Designing a nanobody against a Babesia COX assembly protein

A leucine in one of the target's loops sits in the midst of this binding site, with several nanobody side chains gathered around it and a helix rich in charged residues nearby. The target is a mitochondrial COX assembly protein from Babesia, possibly just one domain of it.

Target: MAEQRPPLYLRIANRLRQANGDTPMSYLEFREADYKLSKERHEVIKIIGARIRDMCRAELDDYVNCYAEKTYATFSCRKEANRMKRCVRHYQEFLATPESQQRIMEERLRSGESLIVPSFLKYPEQYQPPYLHPENKG

Starting nanobody: QVQLVESGGGLVQAGGSLRLSCAASGSTFSINSMGWYRQAPGKERELVAAISVANGFTYYADSVKGRFTISRDNAKNTVYLQMNSLKPEDTAVYYCAALLYYSPGNYWGQGTQVTVSS

Computed backbone of the complex, before any changes:
């Protein structure tokens, strides 16, 4: 088989490790680190979802109460569902941004709930994870 | 399973330097990142510095930038915290932390006291 070029992210990570005097990371080590970052990303998304549900608690409660009161017949709670959906969409625009995700990851790092060092803090534009858009740091 | 042992703490005068070490033992081949946290009496635990094994990135609290340097010895799975220009405000118990690829949470050392006298 032809020699396979390592993934771009692995090459970038190994250049940074070499600059810090570290040995290059194997593909297995890289895959495991990428998996760990993916798990942290999912945890952050869960936190954002919980915050949105809290902001939209009244609209969610109205929908749940409407559904519960109609237990013997199939009726649409369309008005209540639409209010809930509009509330969720509204807060998603503010709370699910890459900036908010970055902030939550940093909060977890500072508190010790996580020890994932966000890559966007060291990899400016040449290494940007697909879900993050790092800011320039002067 | 990983055990973390901190060393290098002690009493030092303001403006002085200390070097903390944290040696990891056990299943160390799985370490994803390591870092230092500190807790002063009456305050919440706070991050001091962290280093990612995967990409070499470091992260420092603003209060220690330019004074503290985190580094790592790959061969020994040991992380160091070089603390320069120490201030009385740096007085705290310093804890080493590690995150493994296969572990859901952080491992913590027992802590080492750093006291900076004025």
């Amino acid at each position: 088989m032809a020699e396979q070029r390592p993934p771009l992210y692995l090459r970038i990570a190994n250049r940074l490790r070499q600059a810090n005097g570290d040995t290059p990371m194997s593909y297995l080590e890289f895959r495991e680190a990428d998996y760990k970052l993916s798990k942290e990303r999912h945890e952050v998304i869960k936190i954002i979802g919980a915050r949105i549900r809290d902001m939209c608690r009244a609209e969610l409660d109205d929908y749940v109460n409407c559904y519960a009161e109609k237990t013997y017949a199939t009726f649409s709670c369309r008005k209540e569902a639409n209010r809930m959906k509009r509330c969720v969409r509204h807060y998603q625009e503010f709370l699910a941004t890459p900036e908010s995700q970055q902030r939550i990851m940093e909060e977890r790092l500072r508190s010790g709930e996580s020890l994932i060092v966000p890559s966007f803090l060291k990899y400016p534009e040449q290494y940007q994870p697909p879900y993050l858009h790092p800011e320039n740091k002067g | 399973q990983v055990q973390l042992v901190e060393s290098g703490g002690g009493l030092v005068q303001a403006g002085g330097s200390l070097r903390l070490s944290c040696a990891a033992s056990g299943s160390t081949f799985s370490i994803n990142s390591m870092g230092w946290y500190r807790q002063a009496p009456g305050k919440e635990r706070e991050l001091v510095a962290a280093i990612s094994v995967a990409n070499g990135f470091t992260y420092y609290a603003d209060s220690v930038k330019g004074r503290f340097t985190i580094s790592r010895d790959n061969a020994k799975n040991t992380v160091y915290l070089q603390m320069n220009s120490l201030k009385p405000e740096d007085t705290a118990v310093y804890y080493c932390a590690a995150l493994l690829y296969y572990s859901p949470g952080n491992y913590w050392g027992q802590g080492t006291q750093v006291t900076v006298s004025s």

Residues are numbered sequentially along each chain, with no antibody scheme. Every structure and effect on binding here is a computed estimate, presumably reasonable but never measured. Each mutant is made from the running best and compared with it, and all mutations are in the binder.

1. What does Y102W do in CDR3, where the binder's Tyr102 rests against the target's Glu32? Predicted binding is weaker. Tryptophan still touches Glu32, but the pose shifts and the binder's Ala54 loses the target's Met25. The larger ring may fit only by displacing the nanobody.

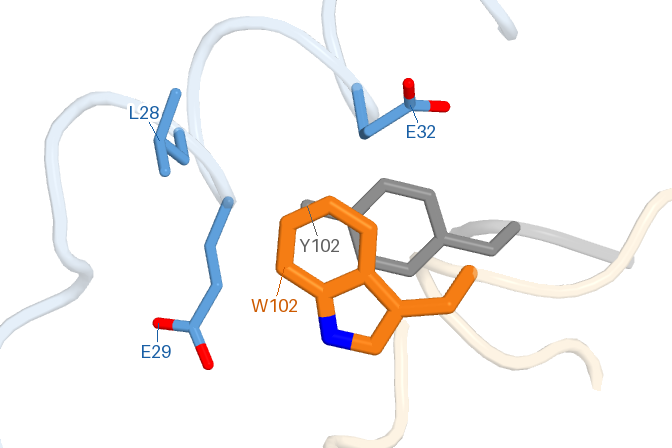
Close-up of Y102W near target Leu28, Glu29 and Glu32, with the old binder overlaid on the new pose, the old side chain gray, the new orange and the target blue. In every panel, a dashed line is a polar contact in that particular model; the text goes by what most predictions agree on, which may be fewer bonds.

2. How about Y102V with S103G, replacing that tyrosine and a CDR3 serine whose backbone hydrogen-bonds to the target's Lys36? The pair weakens predicted binding. Valine touches the target's Leu28 and Glu32, and glycine keeps the backbone bond. Two hydrogen bonds appear elsewhere, but binder Phe57 loses target Leu16 and binder Tyr101 loses Glu32. The lost packing may outweigh the gains.

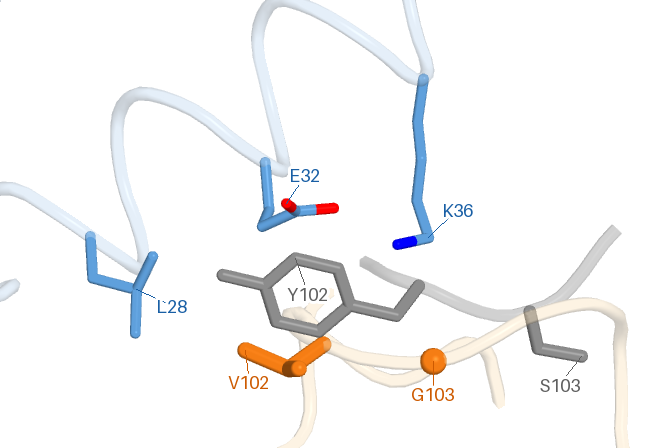
Y102V and S103G near target Leu28, Glu32 and Lys36, with the old binder overlaid.

3. What follows from F57L and S103R? The binder's Phe57, in CDR2, lies against the target's Leu16, Ser119, Lys122 and Tyr123, while its Ser103 bonds to Lys36. Predicted binding is about the same, so the starting design stays. Leucine keeps only Ser119 and Lys122, and binder Tyr101 loses its bond to Lys36. Arginine preserves the bond at 103, plausibly because it comes from the backbone.

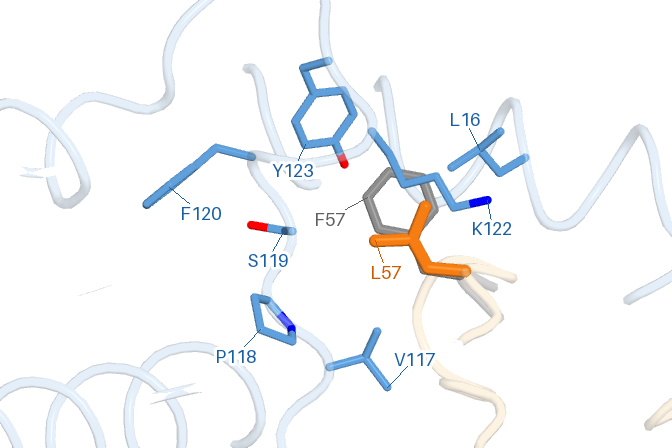
F57L among target Leu16, Ser119, Lys122 and Tyr123.

4. Does Y101R suit CDR3, where the binder's Tyr101 covers the target's Glu32 and Ala33 and bonds through its backbone to Lys36? Binding is predicted to be weaker. Arginine keeps that bond and lies along the target's Glu29 and Glu32, but leaves Ala33 and forms no salt bridge. Nearby acids, it seems, do not guarantee a reward for positive charge.

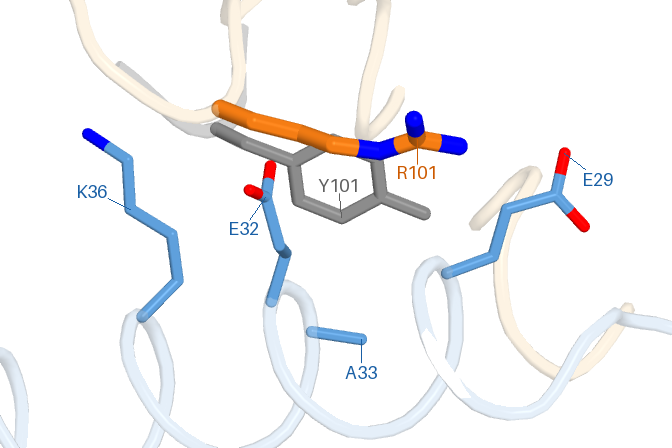
Y101R beside target Glu29, Glu32, Ala33 and Lys36.

5. What if Y101H changes that same tyrosine while S33K replaces a CDR1 serine that touches the target's Leu115 and bonds to its backbone? Predicted binding is far weaker, and no reliable pose emerges. A long, charged lysine may crowd the leucine, though the histidine could share the blame.

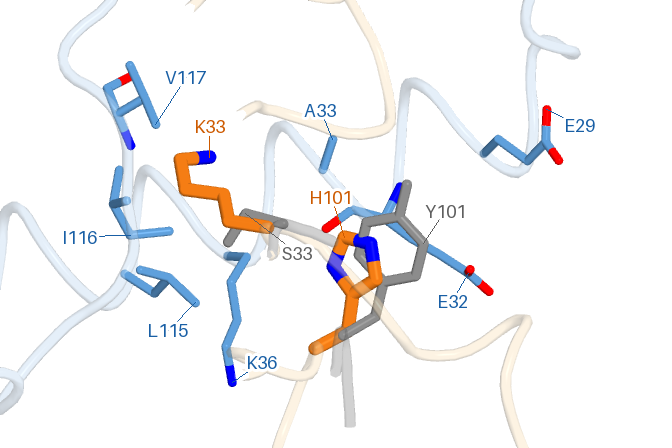
Y101H and S33K overlaid on the earlier pose, near target Glu32, Lys36 and Leu115.

6. How do S33A and F57I fare, replacing the serine at the target's Leu115 and the ring against its Leu16, Ser119, Lys122 and Tyr123? Binding is much weaker in the prediction, with no trustworthy placement. Alanine lacks the hydroxyl, and isoleucine branches close to the backbone, so either could be responsible.

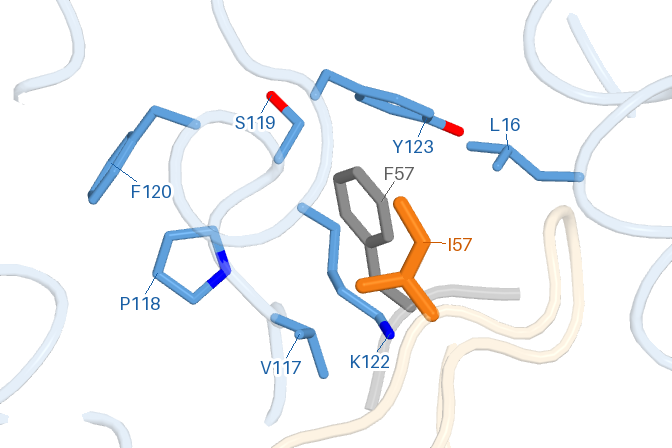
F57I overlaid on the earlier pose, near target Leu16, Ser119, Lys122 and Tyr123.

7. What comes of S52W with L99S? The binder's Ser52, in CDR2, touches the target's Val117, and its Leu99, in CDR3, nestles against Lys36, Leu115 and Ile116. Predicted binding becomes far weaker, and the complex is uncertain. Tryptophan may overfill one spot while serine strips hydrophobic contact from the other.

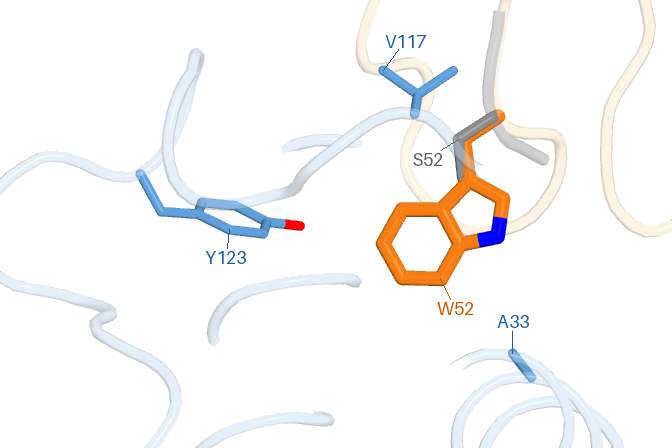
S52W overlaid on the earlier pose, near target Ala33, Val117 and Tyr123.

8. And T58W, at a CDR2 threonine that only grazes the target's Val117 and Lys122? This single mutation makes predicted binding much weaker, leaving no dependable pose. Such faint contacts do not explain the result, although the large ring might disturb CDR2.

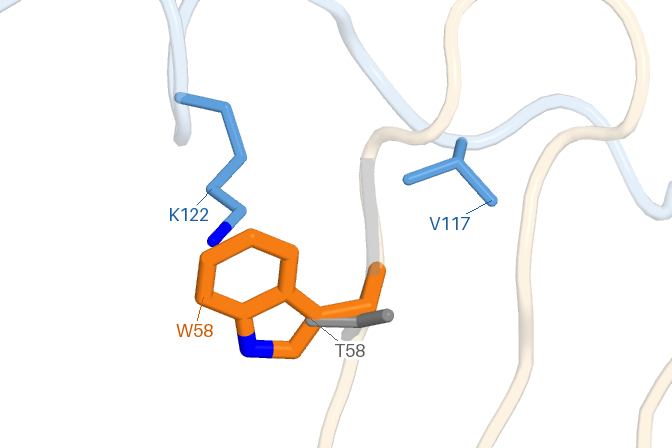
T58W overlaid on the earlier pose, near target Val117 and Lys122.

9. What about G56S in CDR2 and S103W in CDR3, at residues whose backbones bond to the target's Asn20 and Lys36, respectively? The mutant is predicted to bind far more weakly and has no convincing pose. The loop may need glycine's flexibility, or tryptophan may be awkward at 103.

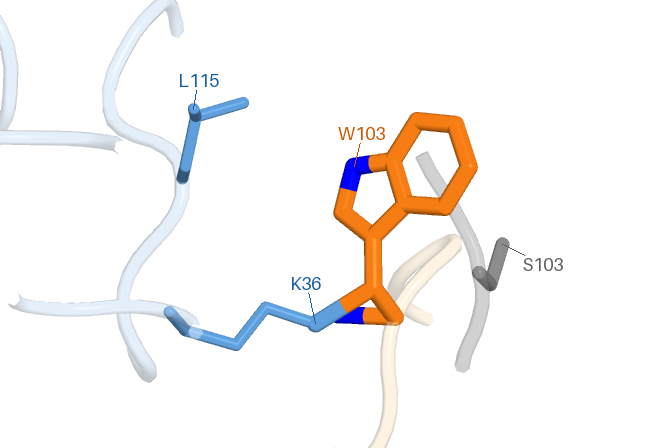
S103W near target Lys36 and Leu115.

10. Where do F57H and L99F lead, changing the ring beside the target's Ser119 and Lys122 and the leucine against its Leu115 and Ile116? Predicted binding is far weaker, with the nanobody's position unresolved. Histidine is more polar than the ring it replaces and phenylalanine bulkier than leucine, and their effects cannot be separated.

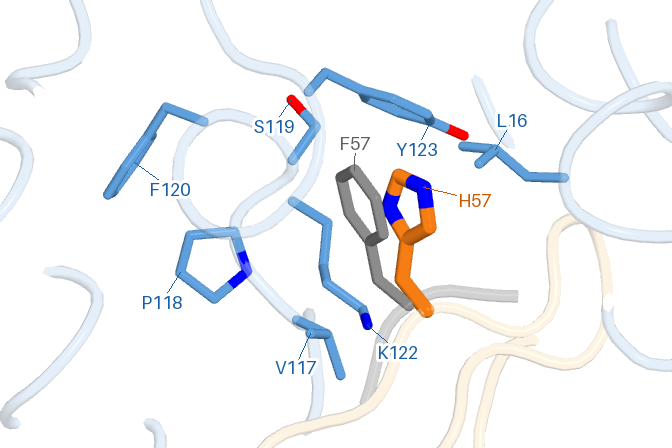
F57H overlaid on the earlier pose, near target Leu16, Ser119, Lys122 and Tyr123.

11. What happens with Y101N and P104L, replacing the tyrosine on the target's Glu32, Ala33 and Lys36 and a CDR3 proline with no lasting contact? Predicted binding hardly changes, and neither mutation is kept. Asparagine holds only Glu32, and leucine brushes Lys36. Binder Ser30 gains a hydrogen bond to Glu32 while binder Leu100 loses one to Lys36, so gains and losses may cancel.

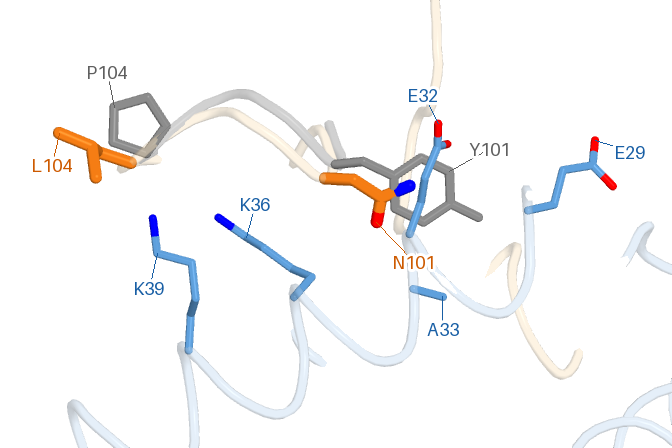
Y101N and P104L near target Glu32, Ala33, Lys36 and Lys39.

12. How does G35F play out in CDR1, where the binder's Gly35 scarcely reaches the target's Leu115? Predicted binding is stronger, and this mutant becomes the running best. The ring settles against the target's Leu115 and Val117, and the pose shifts. The binder gives up its hydrogen bonds from Ser33 to Leu115 and Val53 to Arg17, and its Ser52 leaves Val117. Covering two hydrophobic side chains probably more than repays those losses.

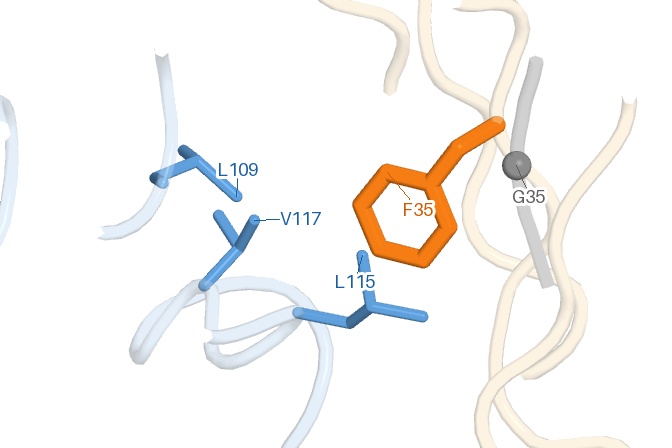
G35F beside target Leu109, Leu115 and Val117.

13. What do S33Q and L99R do, now that the binder's Ser33 touches the target's Phe120 and its Leu99 still meets Lys36, Leu115 and Ile116? They leave predicted binding far weaker, without a credible pose. Arginine would put positive charge beside a lysine and two hydrophobic residues, a likely mismatch, but glutamine may contribute too.

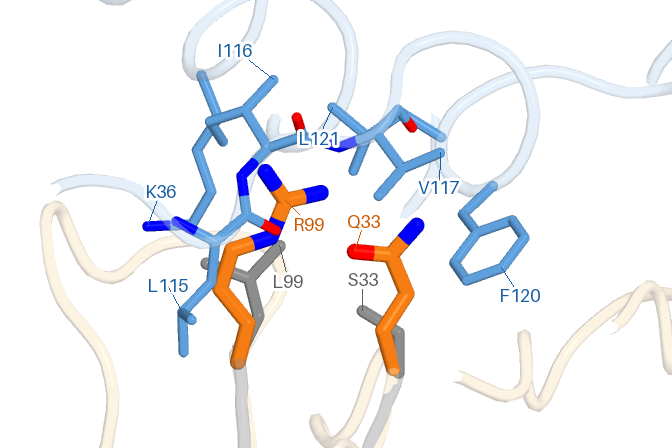
L99R and S33Q overlaid on the earlier pose, near target Lys36, Leu115, Ile116 and Phe120.

14. What about F35I with A50V, replacing the ring on the target's Leu115 and Val117 and a CDR2 alanine against its Phe120? Much weaker binding is predicted, and no pose can be trusted. Both new side chains branch near the backbone, which may suit these close quarters poorly.

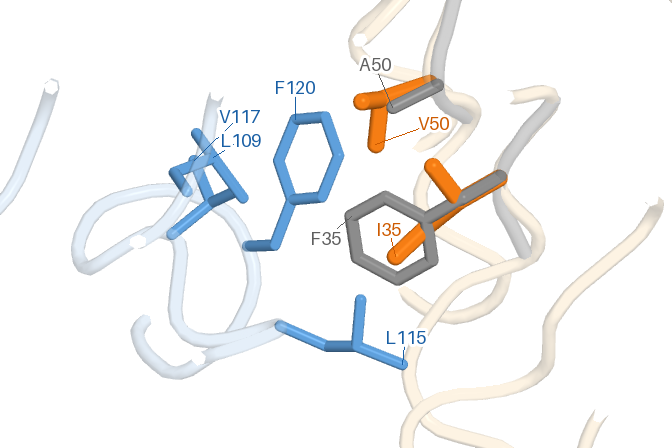
F35I and A50V overlaid on the earlier pose, near target Leu115, Val117 and Phe120.

15. How does F35L alone affect that contact with the target's Leu115 and Val117? Predicted binding is far weaker, and the leucine makes no consistent contact with the target. Hydrophobicity is apparently not enough. Since even glycine allowed an interface, shape may matter, with a flat ring fitting where a branched chain does not.

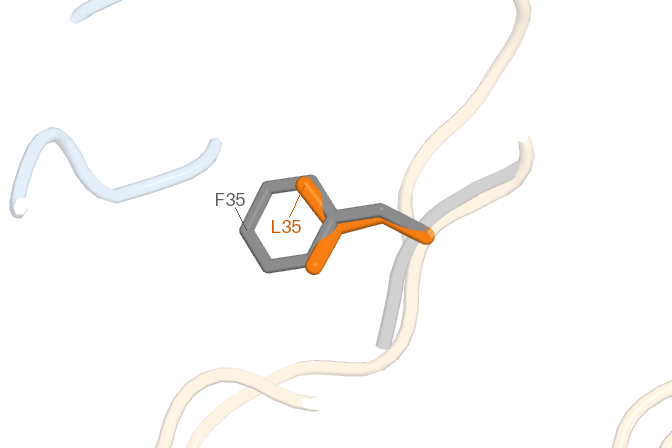
F35L, with the old binder overlaid on the new pose.

16. What results from N32H and A54L? The binder's Asn32, in CDR1, bonds to the backbone of the target's Phe120, and its Ala54, in CDR2, touches Arg17. The prediction is for much weaker binding, with no reliable arrangement. Histidine may break the bond, or leucine may crowd the arginine.

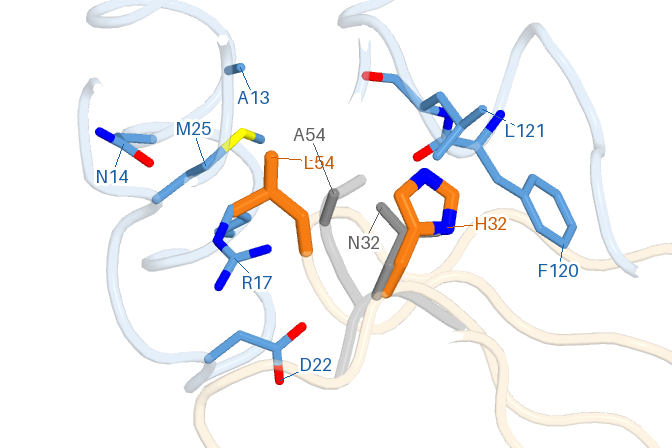
A54L and N32H overlaid on the earlier pose, near target Arg17, Met25 and Phe120.

17. How do N55G and Y101F fare? The binder's Asn55, in CDR2, bonds to the backbone of the target's Ser119, while its Tyr101 now bonds to Arg17 and touches Met25 and Glu29. Predicted binding grows stronger, and both mutations join the running best. In a shifted pose, glycine just skims the target's Asp22, and phenylalanine spreads over Glu29, Glu32, Ala33, Lys36 and Leu121. The binder's Tyr102 gains a backbone bond to Glu32. Shedding the hydroxyl may free the ring to lie along the helix, but glycine could also enable the shift.

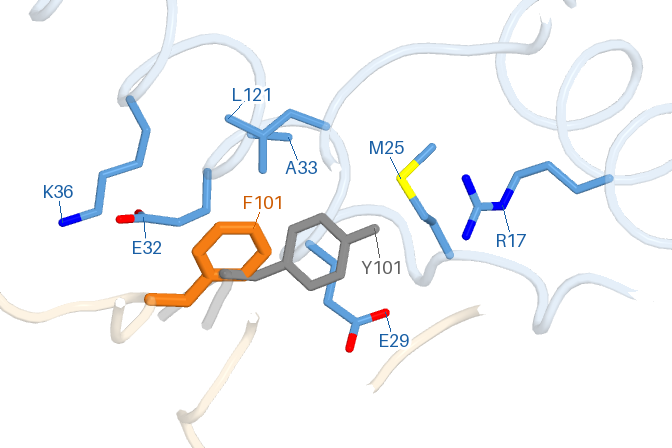
Y101F among target Arg17, Glu29, Glu32, Ala33, Lys36 and Leu121.

The best design overall carries G35F, N55G and Y101F. Its predicted binding is far stronger than the starting design's, although the modelled interface is only moderately certain.

Final nanobody: QVQLVESGGGLVQAGGSLRLSCAASGSTFSINSMFWYRQAPGKERELVAAISVAGGFTYYADSVKGRFTISRDNAKNTVYLQMNSLKPEDTAVYYCAALLFYSPGNYWGQGTQVTVSS

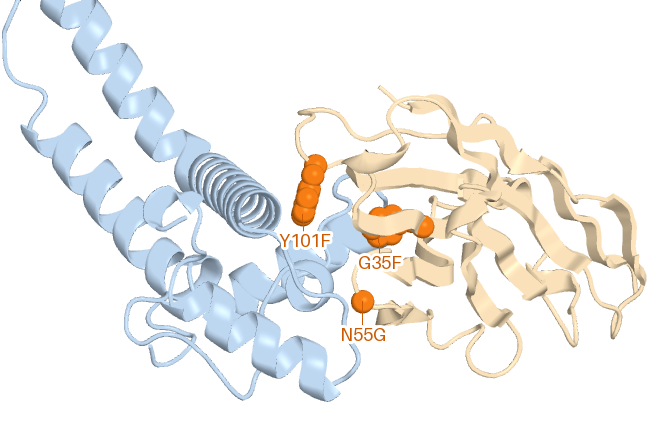
The final complex, with the target pale blue, the binder pale orange and the changed side chains as orange spheres.

So what does this target want? The predictions favor covering its hydrophobic loop of Leu115, Ile116 and Val117, with phenylalanine at binder position 35, the one gain traced to a single mutation, and leucine at 99. The target's Phe120 is cradled by the binder's small Ser33, Ala50 and Ser52, along with Phe57. The unchanged framework residues Tyr37, Arg45, Leu47 and Trp108 hold the target from Leu109 to Gly112, partly through hydrogen bonds to its backbone.

Along the target's charged helix, the predictions favor packing and backbone bonds. The binder's Phe101, which arrived together with Gly55, and its Tyr102 lie against the helix, while the backbones of its Leu100 and Ser103 bond to the target's Lys36.

They disfavor leucine at binder position 35, tryptophan at 58 or 102, and arginine at 101. Every mutant altering 33 or 99 is also predicted to bind far more weakly, though each carries a second mutation, so that caution is less certain.